Client: My target is a DUF982 domain-containing protein from the Rhizobium/Agrobacterium group. Its site is mostly helical, with exposed hydrophobic side chains among polar and charged ones.

Target sequence: MIIQKSDRCADVVWAEPVMIQLRQGEPEKISGPLQALNCLAQRWPEAEGEQYWKAKKLCMAALGERIPCAGVRDAFVAAAAEAHMLVTRN

Starting minibinder, 73 residues: SEEEEKFKELLKEALEKFEEALKLFEKFGEYESNEEAQEAIMKAIIKFLNEKGPDDETFEKIMEVFLKVLRQL

Computed backbone of the complex, before any changes:
Amino acid sequence: MIIQKSDRCADVVWAEPVMIQLRQGEPEKISGPLQALNCLAQRWPEAEGEQYWKAKKLCMAALGERIPCAGVRDAFVAAAAEAHMLVTRN
Amino acid sequence: SEEEEKFKELLKEALEKFEEALKLFEKFGEYESNEEAQEAIMKAIIKFLNEKGPDDETFEKIMEVFLKVLRQL
Repeated sequence: MIIQKSDRCADVVWAEPVMIQLRQGEPEKISGPLQALNCLAQRWPEAEGEQYWKAKKLCMAALGERIPCAGVRDAFVAAAAEAHMLVTRN
Repeated sequence: SEEEEKFKELLKEALEKFEEALKLFEKFGEYESNEEAQEAIMKAIIKFLNEKGPDDETFEKIMEVFLKVLRQL
């Protein structure tokens, strides 16, 4: 019932984190849009690909409160899959 | 132009917030990793910009400047 306090996208924590394996580094757990943008902007091995640019643009727009925060997680997952860095939990 | 002057003023203010966050990071070493420090700095800049309410283009341009600077640190 009190779930309306998270209008600030920068403070959103996903119920289900996204696990990624960067090419140079340890596996990382990405738990929200802020962490996702930081990963896309700072650590992505190759800043290219349709899903990469879409995810980066969506993360920025959502964090800037220009669009709803919904859908950022899915966009990030698509970018990670595109780069072959998505880790599935089994 | 007026748009250029407003952009430069906002960028200058955002740079001041960025420098302040960097000094705190260096002084305290409170973060477990560079990623945590980068995230904290980004969050401060984003919150500052959202308080100022720039248009979408200005927000994106300023954010891209800081994302690039953080990447080079």

Consultant: Every structure and every verdict on binding here is computed, not measured. In the starting model, binder helix 2 lies against target Leu34, Leu37, Asn38 and Leu63, while helix 3 reaches target Ala41, Lys56, Met60 and Arg66. A script picks the changes, and each mutant builds on the working design, meaning the best so far.

Client: How does changing Glu35 to Lys, Asp56 to Leu and Glu60 to Lys affect the starting binder?

Consultant: It probably underperforms by a wide margin, and no reliable pose emerges. Binder Asp56 can no longer pair with target Arg66, and Lys35 would sit beside target Arg43. A charge mismatch is plausible, but no single change can be blamed.

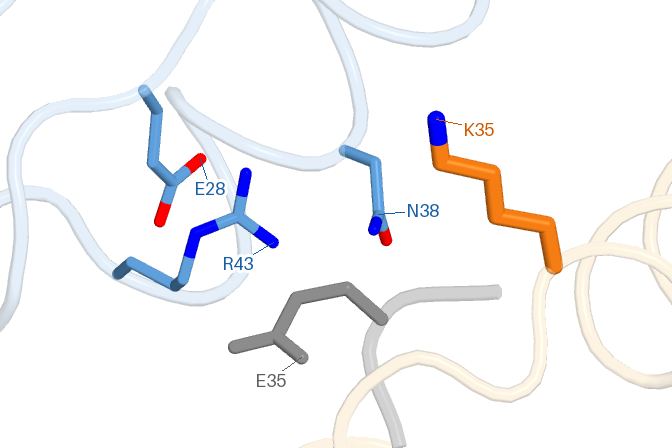
Glu35 to Lys, overlaid on the earlier pose near target Glu28, Asn38 and Arg43, with the old side chain gray, the new one orange and target residues blue. Only one of the repeated predictions is pictured each time, with dashes for its possible hydrogen bonds; a bond that most other predictions lack is treated as absent in the text.

Client: Is binding enhanced by Glu35 to Asp with Met42 to Trp?

Consultant: No, predicted binding is diminished. Binder Asp35 gains a salt bridge to target Arg43, and Trp42 keeps methionine's contacts with target Leu34, Leu37 and Asn38 while hydrogen bonding to the last. However, binder Leu67 and Arg71 lose their backbone hydrogen bonds to target Gln42. The bulky ring may shift how the helices sit.

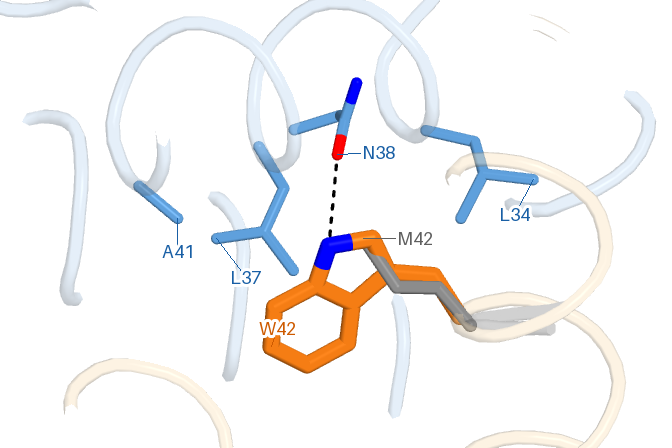
Met42 to Trp, with target Leu34, Leu37, Asn38 and Ala41.

Client: Is the mutant with Glu35 to Asp and Glu64 to Arg worth synthesizing for tighter binding?

Consultant: No, it is predicted to bind far worse, and its placement is uncertain. Binder Glu64 forms a salt bridge with target Lys56, which arginine would repel. Since the previous mutant still docks with Asp35, the charge reversal is the likelier cause.

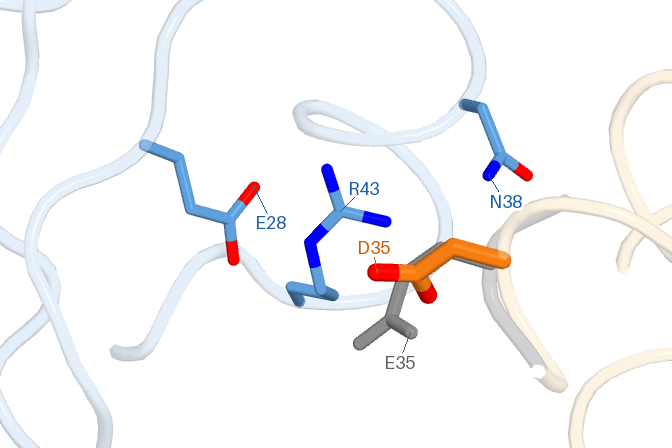
Glu35 to Asp, with target Glu28, Asn38 and Arg43.

Client: Any binding benefit from Glu35 to Gln, Lys43 to Val and Ile46 to Asp?

Consultant: None. The set is a large predicted liability, leaving no dependable pose. Valine cannot keep binder Lys43's salt bridge to target Asp11, and Asp46 would put a charge where isoleucine rests on target Leu63. Burying an acid against leucine is usually costly.

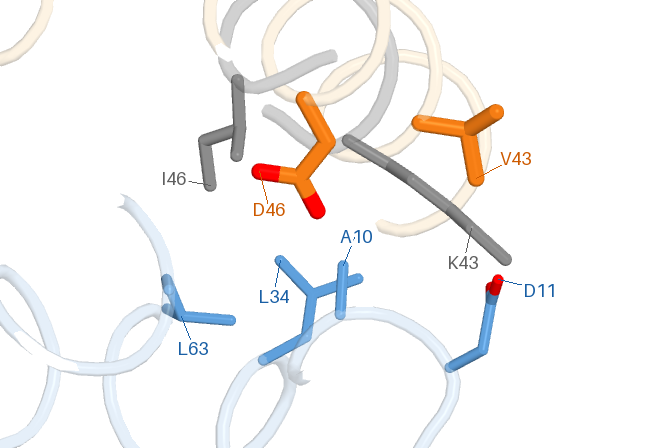
Ile46 to Asp and Lys43 to Val, overlaid on the earlier pose near target Ala10, Asp11, Leu34 and Leu63.

Client: Following Phe28 to Asn and Glu35 to Val, how does the binder compare?

Consultant: It is predicted to bind better and replaces the start as the working design. Binder Val35 still leans on target Arg43 but no longer holds a negative charge near target Glu28, and binder Met63 now meets target Met60. Relief of repulsion is a reasonable guess. Binder position 28 makes no lasting contact either way, though it could contribute indirectly.

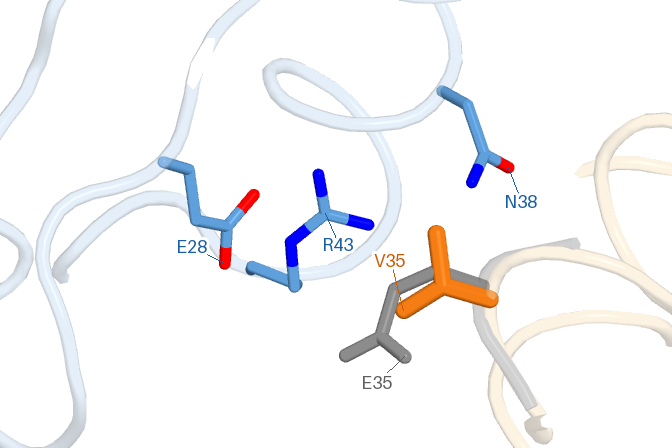
Glu35 to Val, with target Glu28, Asn38 and Arg43.

Client: Evaluate Glu60 to Asp with Arg71 to Tyr against that new working design.

Consultant: It probably matches it, so neither change is kept. Binder Glu60 only grazes target Lys57 and Met60, whereas Asp60 sits against that methionine and pairs with target Arg66. Tyr71 lies on target Gln42 but gives up arginine's hydrogen bond to the target Ala41 backbone, and binder Pro54 loses its backbone bond to Arg66. Gains and losses may cancel.

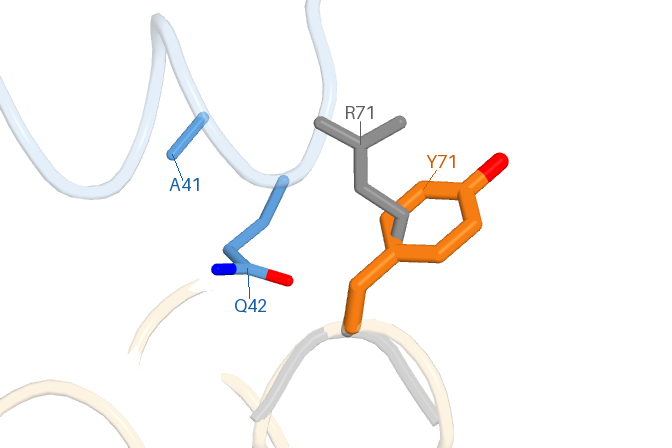
Arg71 to Tyr, with target Ala41 and Gln42.

Client: Do Asp56 to Asn, Glu60 to Ile and Leu67 to Asp enhance binding?

Consultant: No, it is greatly diminished in the prediction, with no settled pose. Binder Leu67 covers target Ala41, a nonpolar spot ill suited to aspartate, and Asn56 lacks the charge that pairs with target Arg66. Either could matter, as could the change at 60.

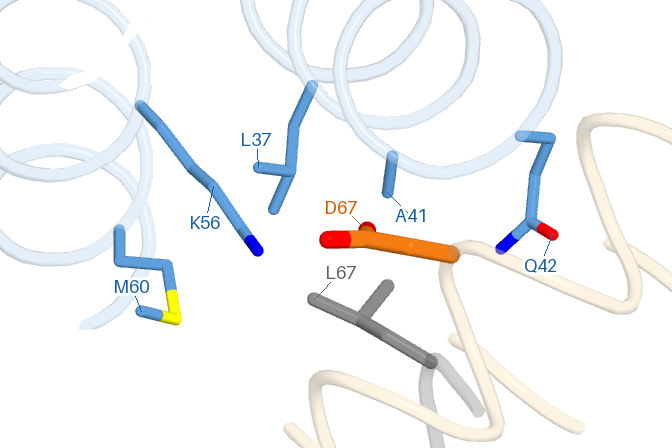
Leu67 to Asp, overlaid on the earlier pose near target Leu37, Ala41, Gln42, Lys56 and Met60.

Client: Would Phe7 to Tyr, Leu24 to Glu and Glu60 to Asp be worth making?

Consultant: Yes, likely worth it: predicted binding improves, and all three enter the working design. Binder Asp60 again meets target Met60 and bridges to Arg66, and binder Leu67 picks up target Leu37, although Pro54's backbone bond goes. Binder positions 7 and 24 stay off the interface. Because Asp60 brings no net gain alongside Tyr71, I cannot credit it alone.

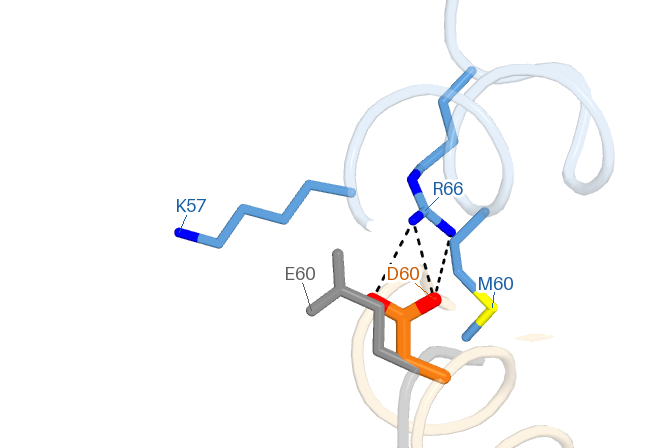
Glu60 to Asp, with target Lys57, Met60 and Arg66.

Client: Any benefit from Asp56 to Ala and Arg71 to Lys?

Consultant: No predicted benefit, and no harm. Binder Ala56 still touches target Arg66 without the salt bridge, perhaps tolerable because Asp60 now supplies one. Lys71 keeps the hydrogen bond to target Gln42, which uses the binder's backbone, and also rests against that residue.

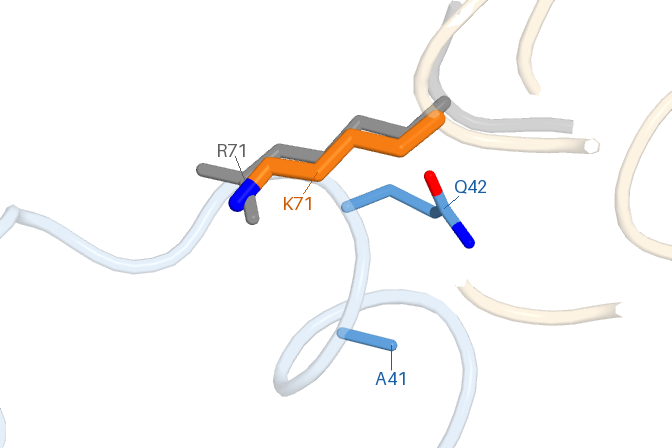
Arg71 to Lys, with target Ala41 and Gln42.

Client: After Glu3 to Ser, Lys43 to Arg and Asp56 to Ala, how does the mutant compare with the working design?

Consultant: It is expected to bind comparably. Arginine at binder position 43 preserves the salt bridge to target Asp11 and the contact with Leu34, though not that with Ala10. Ala56 again gives up its charge pair, and binder position 3 has no consistent target contact before or after.

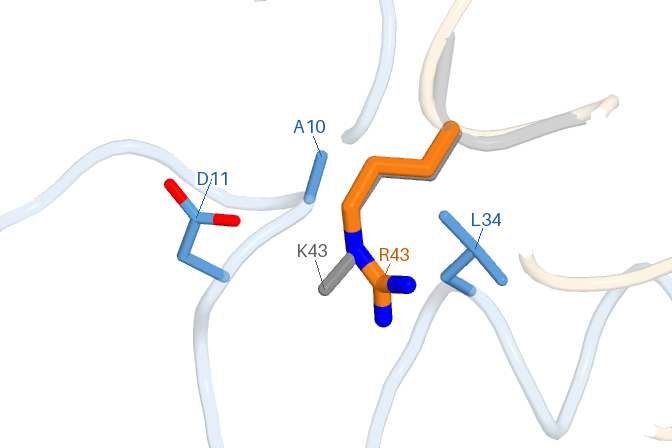
Lys43 to Arg, with target Ala10, Asp11 and Leu34.

Client: How do you rate Lys43 to Arg together with Arg71 to Lys?

Consultant: It probably matches the working design. Both swaps conserve a long, positive side chain, and the links to target Asp11 and Gln42 survive, which may be why little moves.

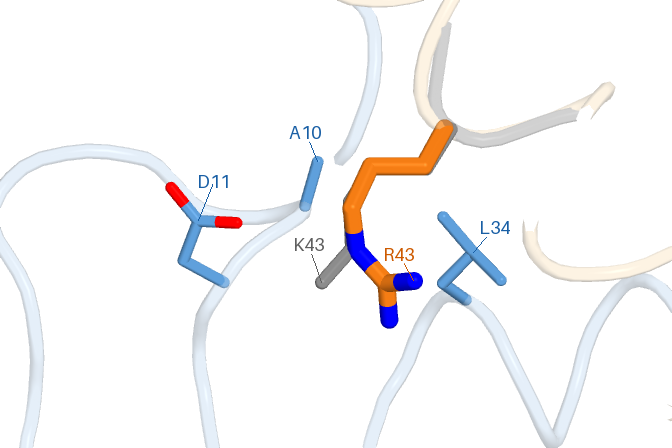
Lys43 to Arg, beside target Ala10, Asp11 and Leu34.

Client: Is binding enhanced by Glu36 to Ala with Arg71 to Lys?

Consultant: No, it is predicted to be essentially unaltered. Binder position 36 has no regular partner on the target as either residue, and Lys71 holds target Gln42 as in the previous mutant.

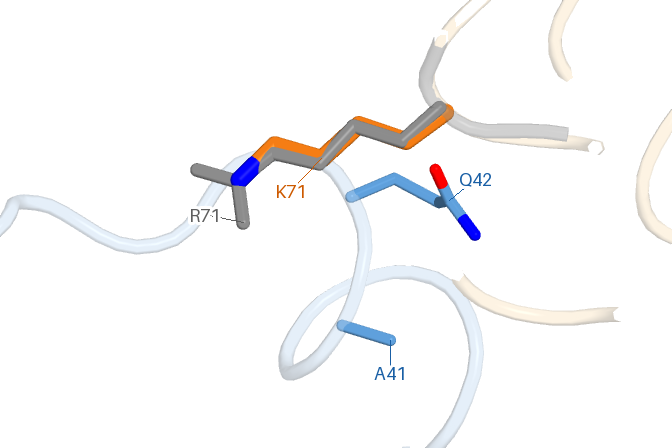
Arg71 to Lys, beside target Ala41 and Gln42.

Client: Is Lys43 to Arg with just Asp56 to Ala worth synthesizing?

Consultant: Probably not; modelled binding looks unchanged. The new arginine keeps target Asp11 and adds a hydrogen bond to the target Ala10 backbone. Against that, binder position 56 loses its salt bridge and Leu67 slips off target Leu37. An extra hydrogen bond need not improve the whole interface.

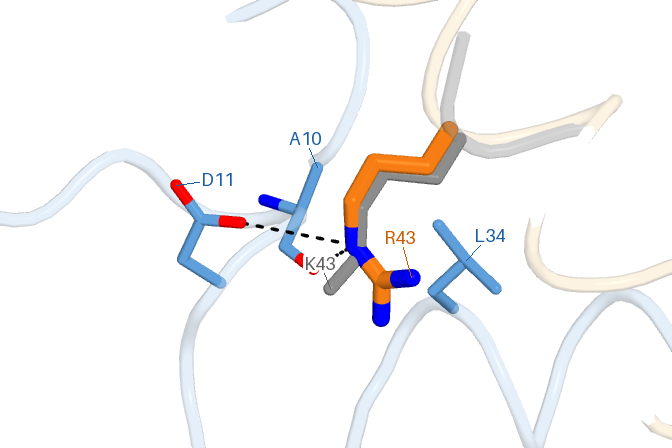
Lys43 to Arg, near target Ala10, Asp11 and Leu34.

Client: Any gain from Glu39 to Lys and Arg71 to His?

Consultant: None. The pair is a predicted liability. Binder Glu39 lies across target Leu34, Gln35 and Asn38, while lysine only brushes Leu34. His71 still hydrogen bonds to target Gln42, so I suspect the lost packing at 39, although neither change is isolated.

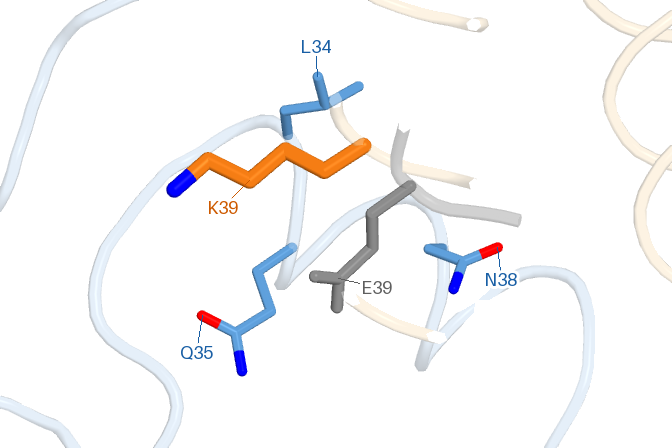
Glu39 to Lys, with target Leu34, Gln35 and Asn38.

Client: With Lys43 to Arg, Asp56 to Ala and Arg71 to Lys combined, how does binding compare?

Consultant: It is computed to be comparable, so the working design stands. The three positions still reach target Asp11, Arg66 and Gln42 respectively, minus the salt bridge from 56. Changes tolerated in pairs are also tolerated together here.

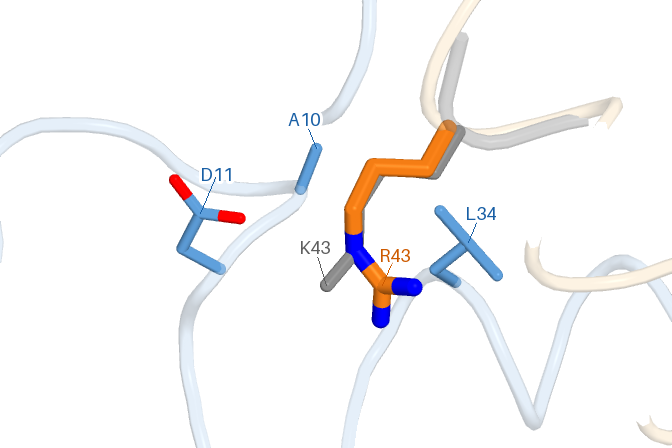
Lys43 to Arg, alongside target Ala10, Asp11 and Leu34.

Client: Evaluate Val35 to Gln with Asn50 to Lys.

Consultant: It probably underperforms the working design. Binder Gln35 gains a hydrogen bond to target Glu28, but Lys50 forfeits asparagine's bond to the target Leu63 backbone and brings positive charge near target Arg8. Binder Met63 also leaves target Met60. The contacts suggest position 50 as the larger problem.

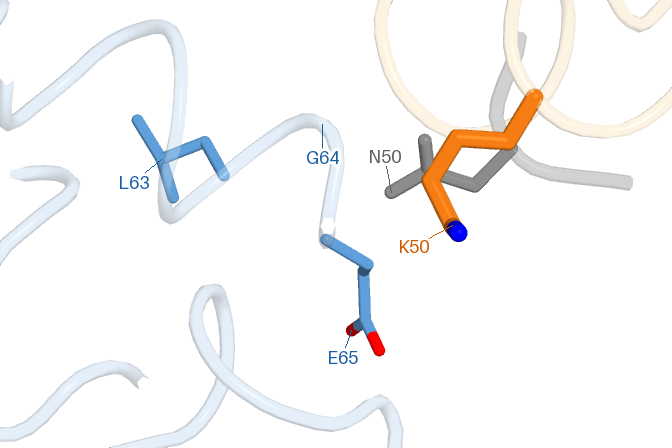
Asn50 to Lys, with target Leu63, Gly64 and Glu65.

Client: Do Val35 to Arg, Glu39 to Leu and Phe59 to Leu enhance binding?

Consultant: No, predicted binding is sharply diminished. Binder Arg35 pairs with target Glu28 but sits close to the like-charged target Arg43. Leu39 keeps glutamate's partners, while Leu59 loses phenylalanine's contact with target Gly64 and scarcely reaches Arg66. Binder Gln38 and Asn50 also let go of target Gln42 and Glu65, respectively. Repulsion and looser packing may both contribute.

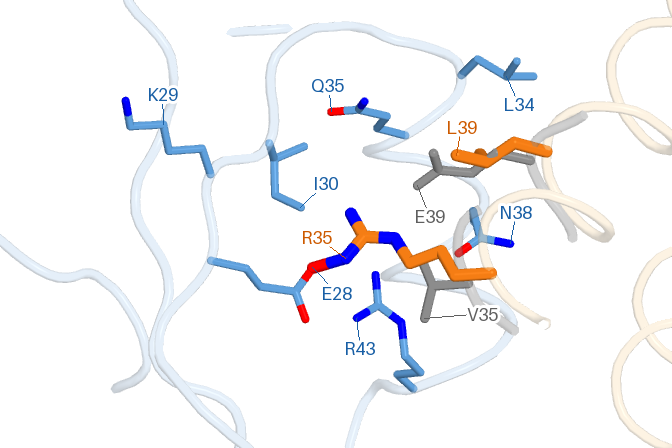
Glu39 to Leu and Val35 to Arg, with target residues including Glu28, Leu34, Gln35, Asn38 and Arg43.

Client: Is a mutant with Met42 to Leu, Lys43 to Val and Met63 to Val worth making?

Consultant: Probably not; predicted binding looks unchanged. Binder Leu42 retains target Leu34 but not Leu37 or Asn38, Val43 touches Leu34 without bridging to target Asp11, and Val63 still meets target Met60. Smaller hydrophobic residues seem adequate. This tolerance of Val43 also points toward Asp46 as the trouble in the earlier mutant carrying both.

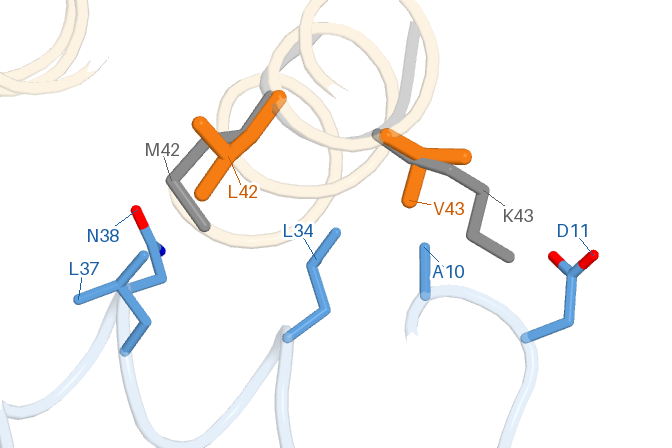
Met42 to Leu and Lys43 to Val, with target Ala10, Asp11, Leu34, Leu37 and Asn38.

Client: Any binding benefit from Ile46 to Arg, Asp60 to Phe and Arg71 to Tyr?

Consultant: None. They are a severe predicted liability, and the binder finds no convincing placement. Arg46 would put a charge against target Leu63, and Phe60 cannot form a salt bridge with target Arg66. Tyr71 is tolerated in an earlier mutant, making those two the likelier causes.

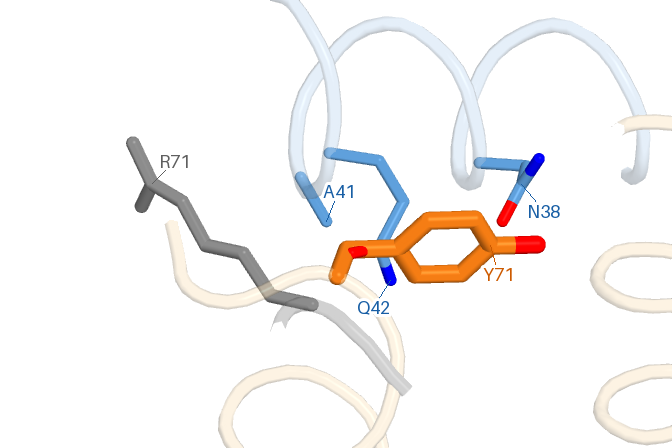
Arg71 to Tyr, overlaid on the earlier pose near target Asn38, Ala41 and Gln42.

Client: Which design comes out best overall?

Consultant: The one carrying Phe7 to Tyr, Leu24 to Glu, Phe28 to Asn, Glu35 to Val and Glu60 to Asp. It is predicted to bind better than the start, with a confidently modelled interface.

Its sequence: SEEEEKYKELLKEALEKFEEALKEFEKNGEYESNVEAQEAIMKAIIKFLNEKGPDDETFDKIMEVFLKVLRQL

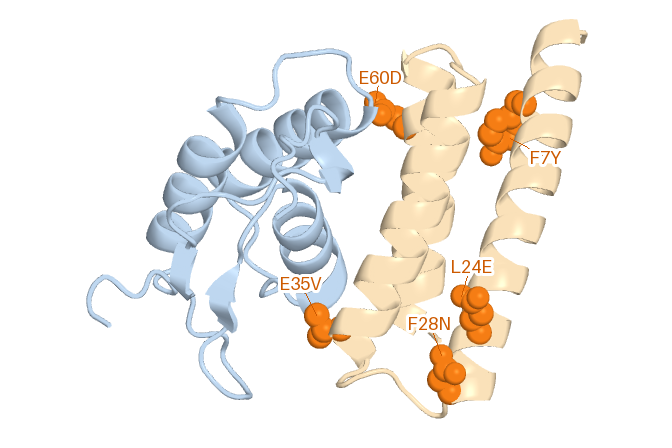
The final complex, with the target pale blue, the binder pale orange and side chains that differ from the start as orange spheres.

Client: So what does this target want from a binder?

Consultant: The predictions favor a nonpolar core with matched charges around it, though each position's role is inferred from grouped changes. Keep binder Ile46 on target Leu63, Leu67 on target Leu37 and Ala41, and Phe59 on target Gly64. Moderately sized hydrophobic residues suit binder positions 42 and 63, facing target Leu34 and Met60.

Around that core, they favor an acid at binder 64 for target Lys56, aspartate at 60 for target Arg66, and an uncharged valine at 35 between target Glu28 and Arg43. Retain binder Asn50 for its bond to the target backbone and Glu39 for its packing. Binder position 43 accepts lysine, arginine or valine, 71 accepts arginine, lysine or tyrosine, and 56 accepts alanine with Asp60 present. Avoid charges at binder 46 and 67, positive residues at 35, 39, 50 and 64, and tryptophan at 42, all of which appear only in mutants predicted to bind worse.